Mutating a nanobody against a bacterial transcriptional regulator

The target is a bacterial transcriptional regulator, possibly a single domain of it: MGFVSKEKFAVEVGKRIKKYREEAGMSQEELAHKCEMYRTYIGHLENGRYSPSAYILMKIAKSLKTPIQNLYP

The starting binder is a nanobody, numbered sequentially along its chain: QVQLVETGGGLVQAGGSLRLSCAASGNISSFSVMGWFRQAPGKQRELVAAIFSDGDTDYADSVKGRFTISRDNTKGSVYLQMNSLKPEDTAVYYCAASYNFYSPNDIDYWGRGTQVTVSS

Predicted complex (target, then binder):
Amino acid sequence: MGFVSKEKFAVEVGKRIKKYREEAGMSQEELAHKCEMYRTYIGHLENGRYSPSAYILMKIAKSLKTPIQNLYP
Amino acid sequence: QVQLVETGGGLVQAGGSLRLSCAASGNISSFSVMGWFRQAPGKQRELVAAIFSDGDTDYADSVKGRFTISRDNTKGSVYLQMNSLKPEDTAVYYCAASYNFYSPNDIDYWGRGTQVTVSS
């Protein structure tokens, strides 16, 4: 039994962030403002460049008004 | 220890331009982000522009198209070119630097600020 790679995990989390942001009708700038983050950081997360901490994911999920489980693969 | 020193502030007529400079002392090549914040009287300090170590930039909507941030990594300097200035741009402008690249609320070093006053 193995774990997915950090890189594959980051890509999937990023896809889910983008999916739920677009479903909520938010731009990256709007989400960044609600999360108190830089827009460029939201962009990098959506592109799978970084694995966000649990705290970062909690802030994003709350700002998107979606359960945090939806952001995990 | 890092110190940030702003220069270039002053009084300018509306429609005019100013160029702010921020010189950093000490070991500065490792900052993930440098940028400019401003604070008008009675208002909260707000992000104006940020430049990241990879060259990406962020701007407040109110300054997009009028202000340009740039960085000279060899000198450890950051610049803000402010064009088409409006009275609403009147504020104290602060240089800022951080090792944190995800939040503008988590700044490691602040400059002392430089006054920009735009008269109508």
């Amino acid at each position: 039994m193995g774990f997915v790679s950090k890189e594959k995990f980051a890509v999937e989390v990023g896809k889910r962030i983008k999916k739920y942001r677009e479903e909520a009708g938010m731009s990256q700038e709007e989400l960044a403002h609600k999360c108190e983050m830089y827009r460029t950081y939201i962009g990098h997360l959506e592109n799978g460049r970084y694995s966000p901490s649990a705290y970062i994911l909690m802030k994003i999920a709350k700002s998107l008004k979606t359960p945090i489980q939806n952001l995990y693969p | 220890q890092v110190q940030l020193v702003e220069t270039g502030g002053g009084l300018v007529q509306a429609g005019g331009s100013l160029r702010l400079s921020c010189a950093a002392s000490g070991n500065i090549s490792s900052f993930s982000v440098m940028g400019w914040f401003r604070q008008a009287p009675g208002k909260q300090r707000e992000l104006v522009a940020a430049i990241f170590s990879d060259g990406d930039t962020d701007y407040a909507d109110s300054v997009k198209g009028r202000f340009t941030i740039s960085r000279d990594n060899t000198k450890g300097s950051v610049y803000l070119q402010m064009n088409s200035l409006k009275p609403e741009d009147t504020a104290v402008y602060y240089c800022a630097a951080s090792y944190n690249f995800y939040s503008p609320n988590d700044i490691d070093y602040w400059g002392r600020g430089t006054q920009v006053t735009v008269s109508s």

Every structure and binding outcome described here is a computational prediction rather than a measurement.

Problem 1. The starting design is our reference. If we swap in the CDR3 mutations N100F, Y102I and S103V, does the binder hold onto the target any differently?

Solution. Yes, it is predicted to hold far less well. In the reference, binder Y102 lies against target Y41 and I56 and shares a backbone hydrogen bond with Y38. Binder S103 hydrogen-bonds to the backbone of target E36, while N100 has no lasting contact. Valine cannot form serine's side-chain bond, but the variant cannot be placed reliably and no single mutation can be blamed. The reference stays.

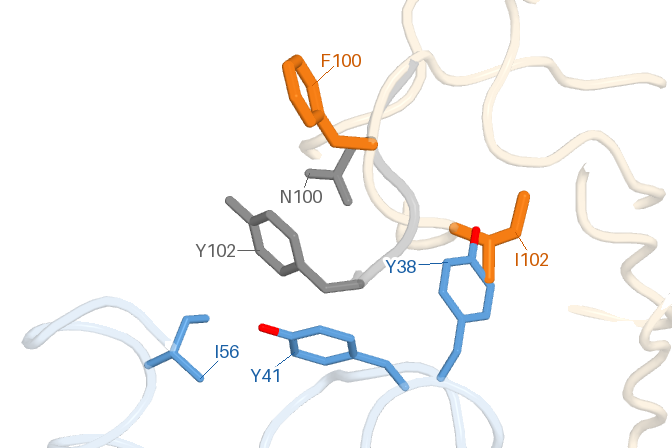
Y102I and N100F overlaid on the reference pose near target Y38, Y41 and I56, with old side chains gray, new ones orange and target residues blue. The close-ups each come from a single predicted structure, whose polar contacts are dashed; the text counts only contacts that most of the models share.

Problem 2. Tell me whether S103R alone affects how the binder binds the target.

Solution. It seems to: predicted binding weakens. Serine's hydrogen bond to the target's E36 backbone gives way to an uncertain binding arrangement. A long, positively charged side chain may suit this spot poorly, so we keep serine.

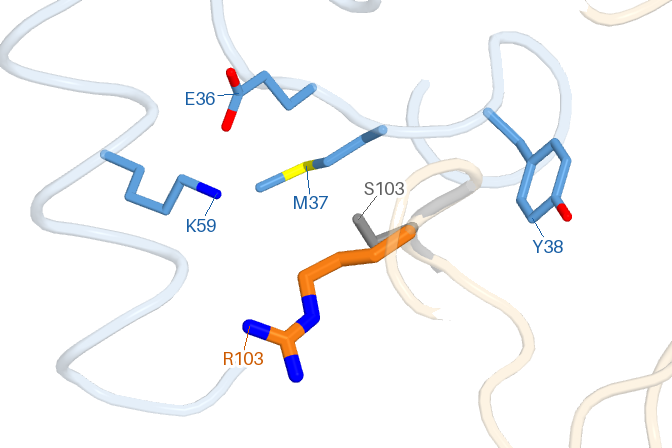
S103R near target E36, M37, Y38 and K59.

Problem 3. What happens to binding when the binder carries D58L in CDR2 with F101L and P104Y in CDR3?

Solution. Predicted binding deteriorates sharply. Binder D58 forms a salt bridge with target R39, hydrogen-bonds to its backbone and touches T40. Binder F101 rests against target Y41 and Y50, and P104 against M37 and Y38. With all of these altered, the model finds no dependable fit, and the mutations are dropped.

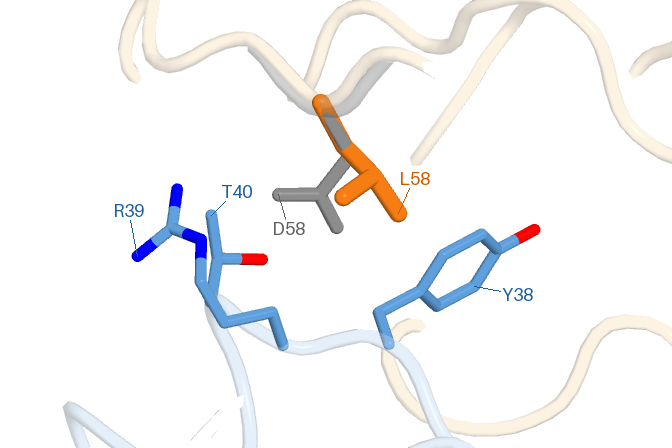
D58L overlaid on the reference pose near target Y38, R39 and T40.

Problem 4. Does combining N100L, Y102M and S103K in CDR3 leave binding intact?

Solution. No, it is expected to impair binding severely, and the reference stands. The binder gives up the ring beside target Y41 and I56 and the hydroxyl bonded to E36, and its position becomes unclear. Lysine at 103 recalls the arginine of step 2, but its effect is not isolated.

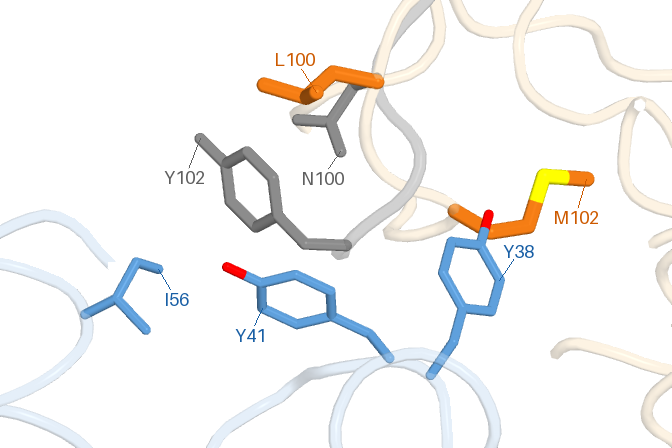
Y102M and N100L overlaid on the reference pose near target Y38, Y41 and I56.

Problem 5. If we swap in F101V, does the binder hold on any differently?

Solution. Not really; the prediction is about the same as before. Valine touches target Y41 and Y50 just as phenylalanine does, suggesting that a small nonpolar group can serve in place of a ring. With no clear gain, F101 stays.

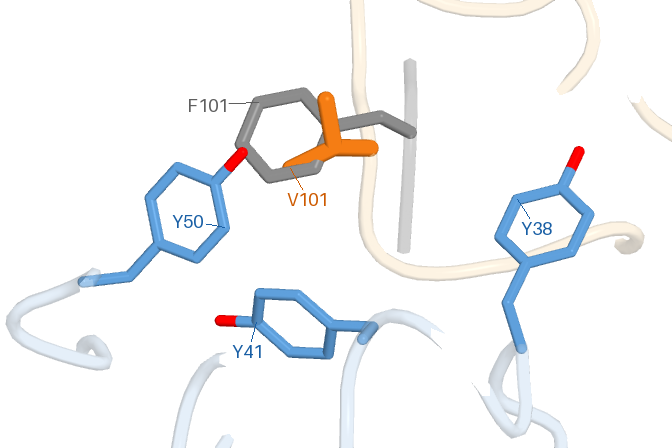
F101V near target Y38, Y41 and Y50.

Problem 6. Tell me whether Y102E in CDR3 affects binding.

Solution. It seems to: predicted binding improves. Glutamate keeps the backbone hydrogen bond with target Y38 and still lies against Y41 and I56. A backbone bond needs no particular side chain, and glutamate's methylene groups can supply some packing, but these unchanged contacts do not explain the gain. Y102E joins the reference.

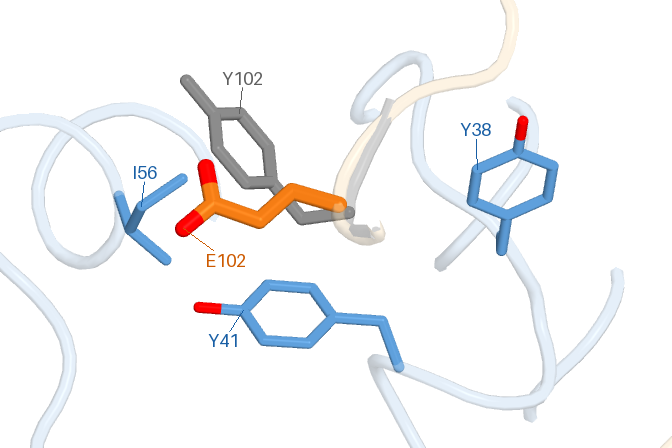
Y102E near target Y38, Y41 and I56.

Problem 7. What happens to binding when the binder carries D56W in CDR2 with N100E and P104W in CDR3?

Solution. The modelled binding deteriorates greatly. In the reference, binder D56 touches target T40 and hydrogen-bonds to H44, N100 only grazes Y38, and P104 sits against M37 and Y38. The variant has no trustworthy placement. Either tryptophan might crowd the interface, though this step cannot show it, and none of the mutations is kept.

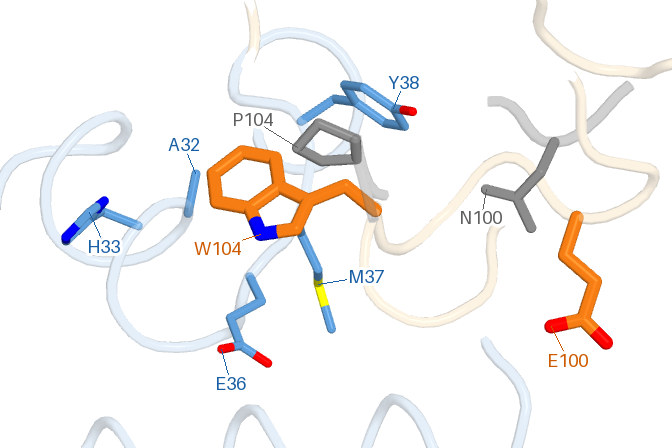
P104W and N100E near target A32, H33, E36, M37 and Y38.

Problem 8. Does the combination of F52Y and D58E in CDR2 with P104T leave binding intact?

Solution. No, a large loss is predicted, so the reference is unchanged. Binder F52 lies against target Y38 and T40, while D58 now hydrogen-bonds to T40 as well as engaging R39. These mutations add a hydroxyl, lengthen an acid and remove the proline beside target M37 and Y38. The resulting complex is too uncertain to show which matters.

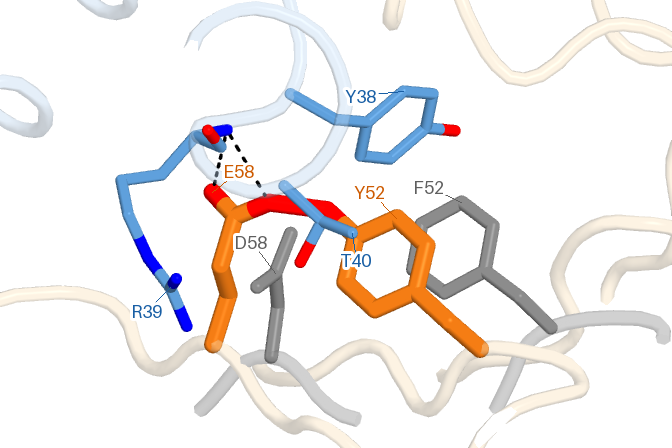
D58E and F52Y near target Y38, R39 and T40.

Problem 9. If we swap in D58L alone, does the binder hold on any differently?

Solution. Yes, it largely loses its predicted hold and has no well-defined position. Leucine is close to aspartate in size but cannot form the salt bridge to target R39 or the hydrogen bonds to R39 and T40. Losing that polar network probably explains the result, and D58 stays.

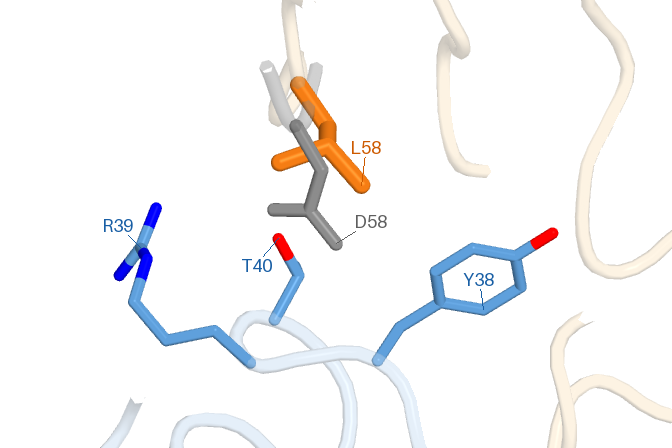
D58L near target Y38, R39 and T40.

Problem 10. Tell me whether P104L alone affects binding.

Solution. It seems to: computed binding weakens greatly. Proline fits against target M37 and Y38, whereas the leucine variant cannot be positioned with any certainty. Nonpolar character alone appears insufficient, and proline's compact ring or its restraint on CDR3 may be needed. We keep P104.

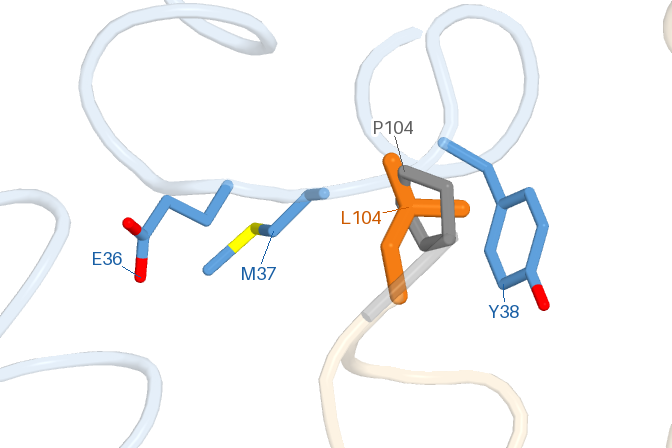
P104L near target E36, M37 and Y38.

Problem 11. What happens to binding when the binder carries S103F?

Solution. Binding probably improves, according to the prediction. The hydrogen bond to the target's E36 backbone goes, but the new ring settles against M37, Y55 and I56, and binder P104 gains a contact with target E36. Covering this mostly nonpolar patch plausibly outweighs the lost bond, and its character may explain why arginine fares poorly. S103F enters the reference.

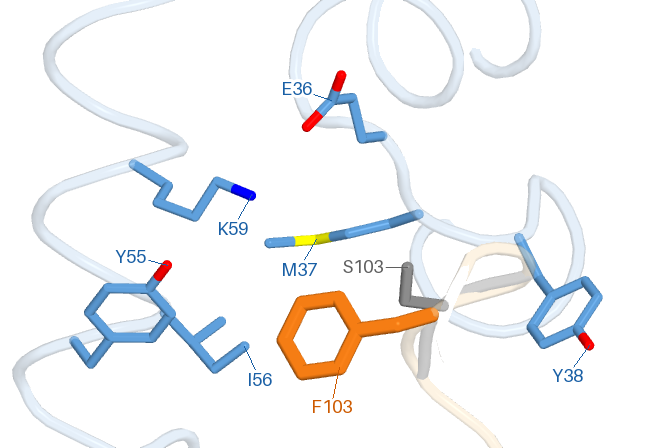
S103F near target E36, M37, Y38, Y55, I56 and K59.

Problem 12. Does combining V33I in CDR1 with F52Q and F101M leave binding intact?

Solution. No, predicted binding is badly impaired. Binder V33 and F52 both touch target Y38, F52 also touches T40, and F101 meets Y41 and Y50. The variant's placement is unresolved. Polar glutamine could be a poor substitute for the ring at 52, but it is not tested alone. We discard the set.

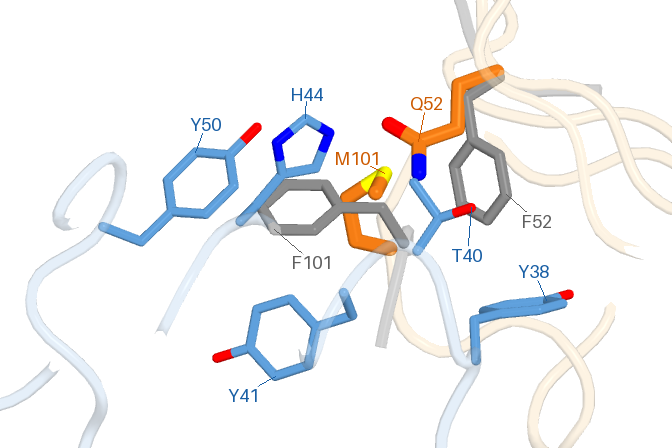
F101M and F52Q overlaid on the reference pose near target Y38, T40, Y41, H44 and Y50.

Problem 13. If we swap in F101T, does the binder hold on any differently?

Solution. Yes, its expected hold is far weaker, with no reliable arrangement to examine. Threonine resembles the valine tolerated in step 5, with a hydroxyl replacing a methyl. Target Y41 and Y50 therefore seem to prefer a nonpolar neighbor, although the reference has changed since that step. F101 stays.

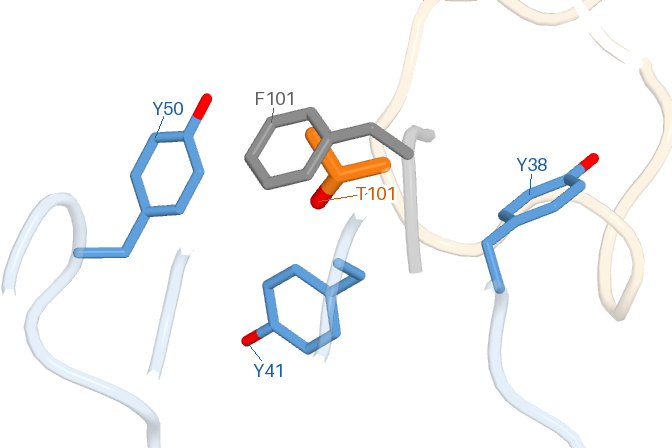
F101T overlaid on the reference pose near target Y38, Y41 and Y50.

Problem 14. Tell me whether D58W affects binding.

Solution. It seems to: predicted binding weakens drastically, and the model cannot settle on a complex. Tryptophan is bulky and, like leucine, lacks the carboxylate that engages target R39 and T40. The reference keeps its aspartate.

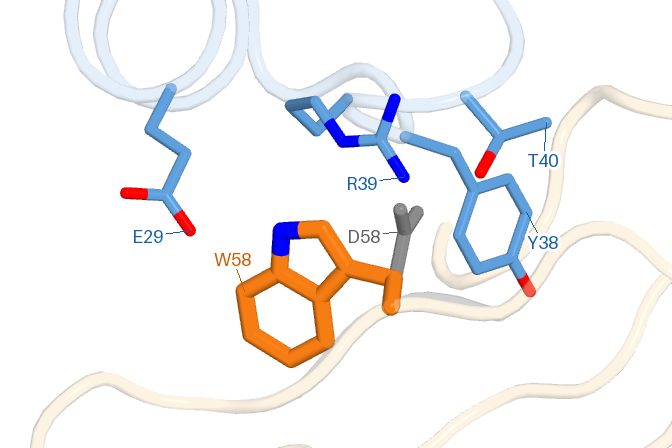
D58W overlaid on the reference pose near target E29, Y38, R39 and T40.

Problem 15. What happens to binding when the binder carries F103Y?

Solution. Binding is predicted to deteriorate sharply. Phenylalanine reaches target M37, Y55 and I56, but tyrosine retains only M37. The added hydroxyl may lack room or a bonding partner, displacing the ring from the patch. We keep F103.

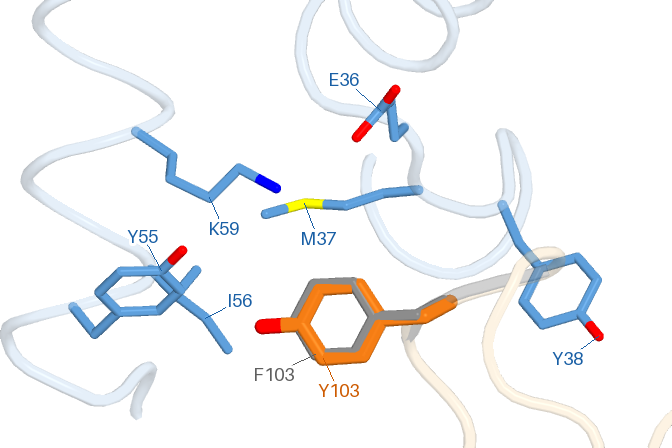
F103Y near target E36, M37, Y38, Y55, I56 and K59.

Problem 16. Does combining D58E with F101I and N105S in CDR3 leave binding intact?

Solution. Yes, and it improves the predicted binding. Binder E58 loses the salt bridge to target R39 but keeps the hydrogen bonds to the R39 and T40 backbone and the T40 side chain, and it now touches Y38. This suggests that the hydrogen bonds matter more than the salt bridge. Binder I101 still meets target Y41 and Y50, while S105 loses asparagine's marginal contact with E36. Elsewhere, binder E102 regains a lapsed contact with target I56, and P104 leaves E36. No mutation can be credited individually, and all three are carried forward.

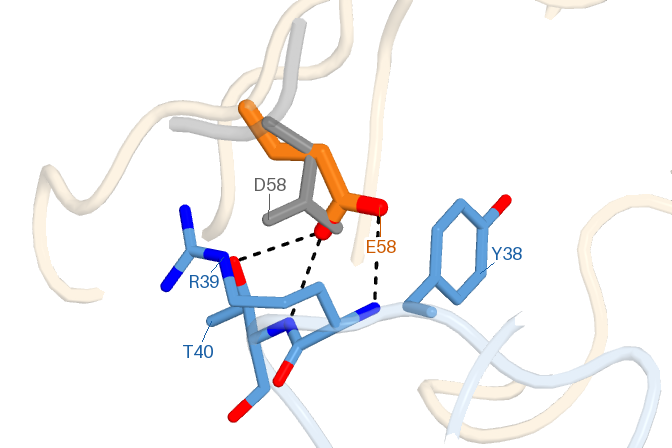
D58E near target Y38, R39 and T40.

Problem 17. If we swap in V33L, E58Y and P104R, does the binder hold on any differently?

Solution. Yes, the predicted hold is far weaker. Binder V33, E58 and P104 all touch target Y38, and each becomes larger, leaving the binder's position in doubt. Removing the acid or the proline could be enough, judging by steps 9, 10 and 14. The reference stays.

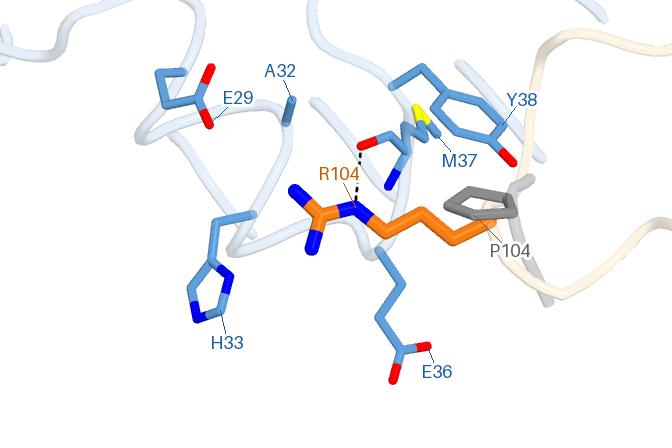
P104R near target E29, A32, H33, E36, M37 and Y38.

The best design is the reference from step 16, carrying D58E, F101I, Y102E, S103F and N105S. Its interface is modelled with confidence, and it is predicted to bind far better than the start. Its sequence is: QVQLVETGGGLVQAGGSLRLSCAASGNISSFSVMGWFRQAPGKQRELVAAIFSDGDTEYADSVKGRFTISRDNTKGSVYLQMNSLKPEDTAVYYCAASYNIEFPSDIDYWGRGTQVTVSS

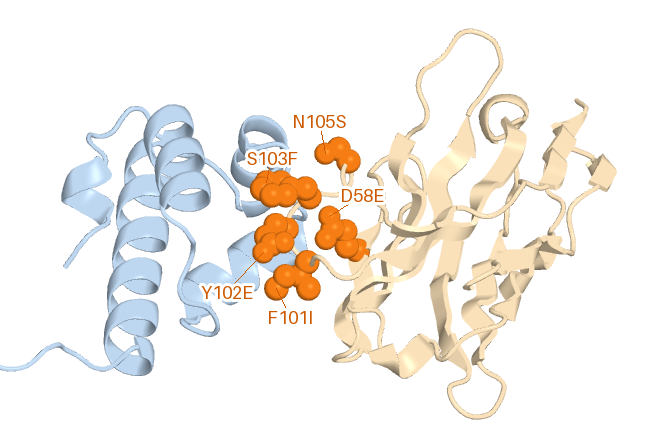
The whole final complex, with the target pale blue, the binder pale orange and side chains that differ from the start as orange spheres.

The predictions favor a binder that surrounds target Y38, using V33, framework L47, F52, P104 and a backbone hydrogen bond from position 102, where glutamate outperforms tyrosine. They favor an acid at binder position 58 to hydrogen-bond with target R39 and T40, a nonpolar side chain at 101 against Y41 and Y50, and phenylalanine at 103 against M37, Y55 and I56. Binder D54 and D56 supply polar contacts to target H44, D54 pairs with R49, and T57 makes a backbone hydrogen bond to R39, though none of these is tested alone.

The predictions argue against leucine or tryptophan at binder position 58, threonine at 101, arginine or tyrosine at 103, and leucine in place of P104. Near target Y41, Y50, Y55 and I56, even a small polar change at 101 or 103 appears costly.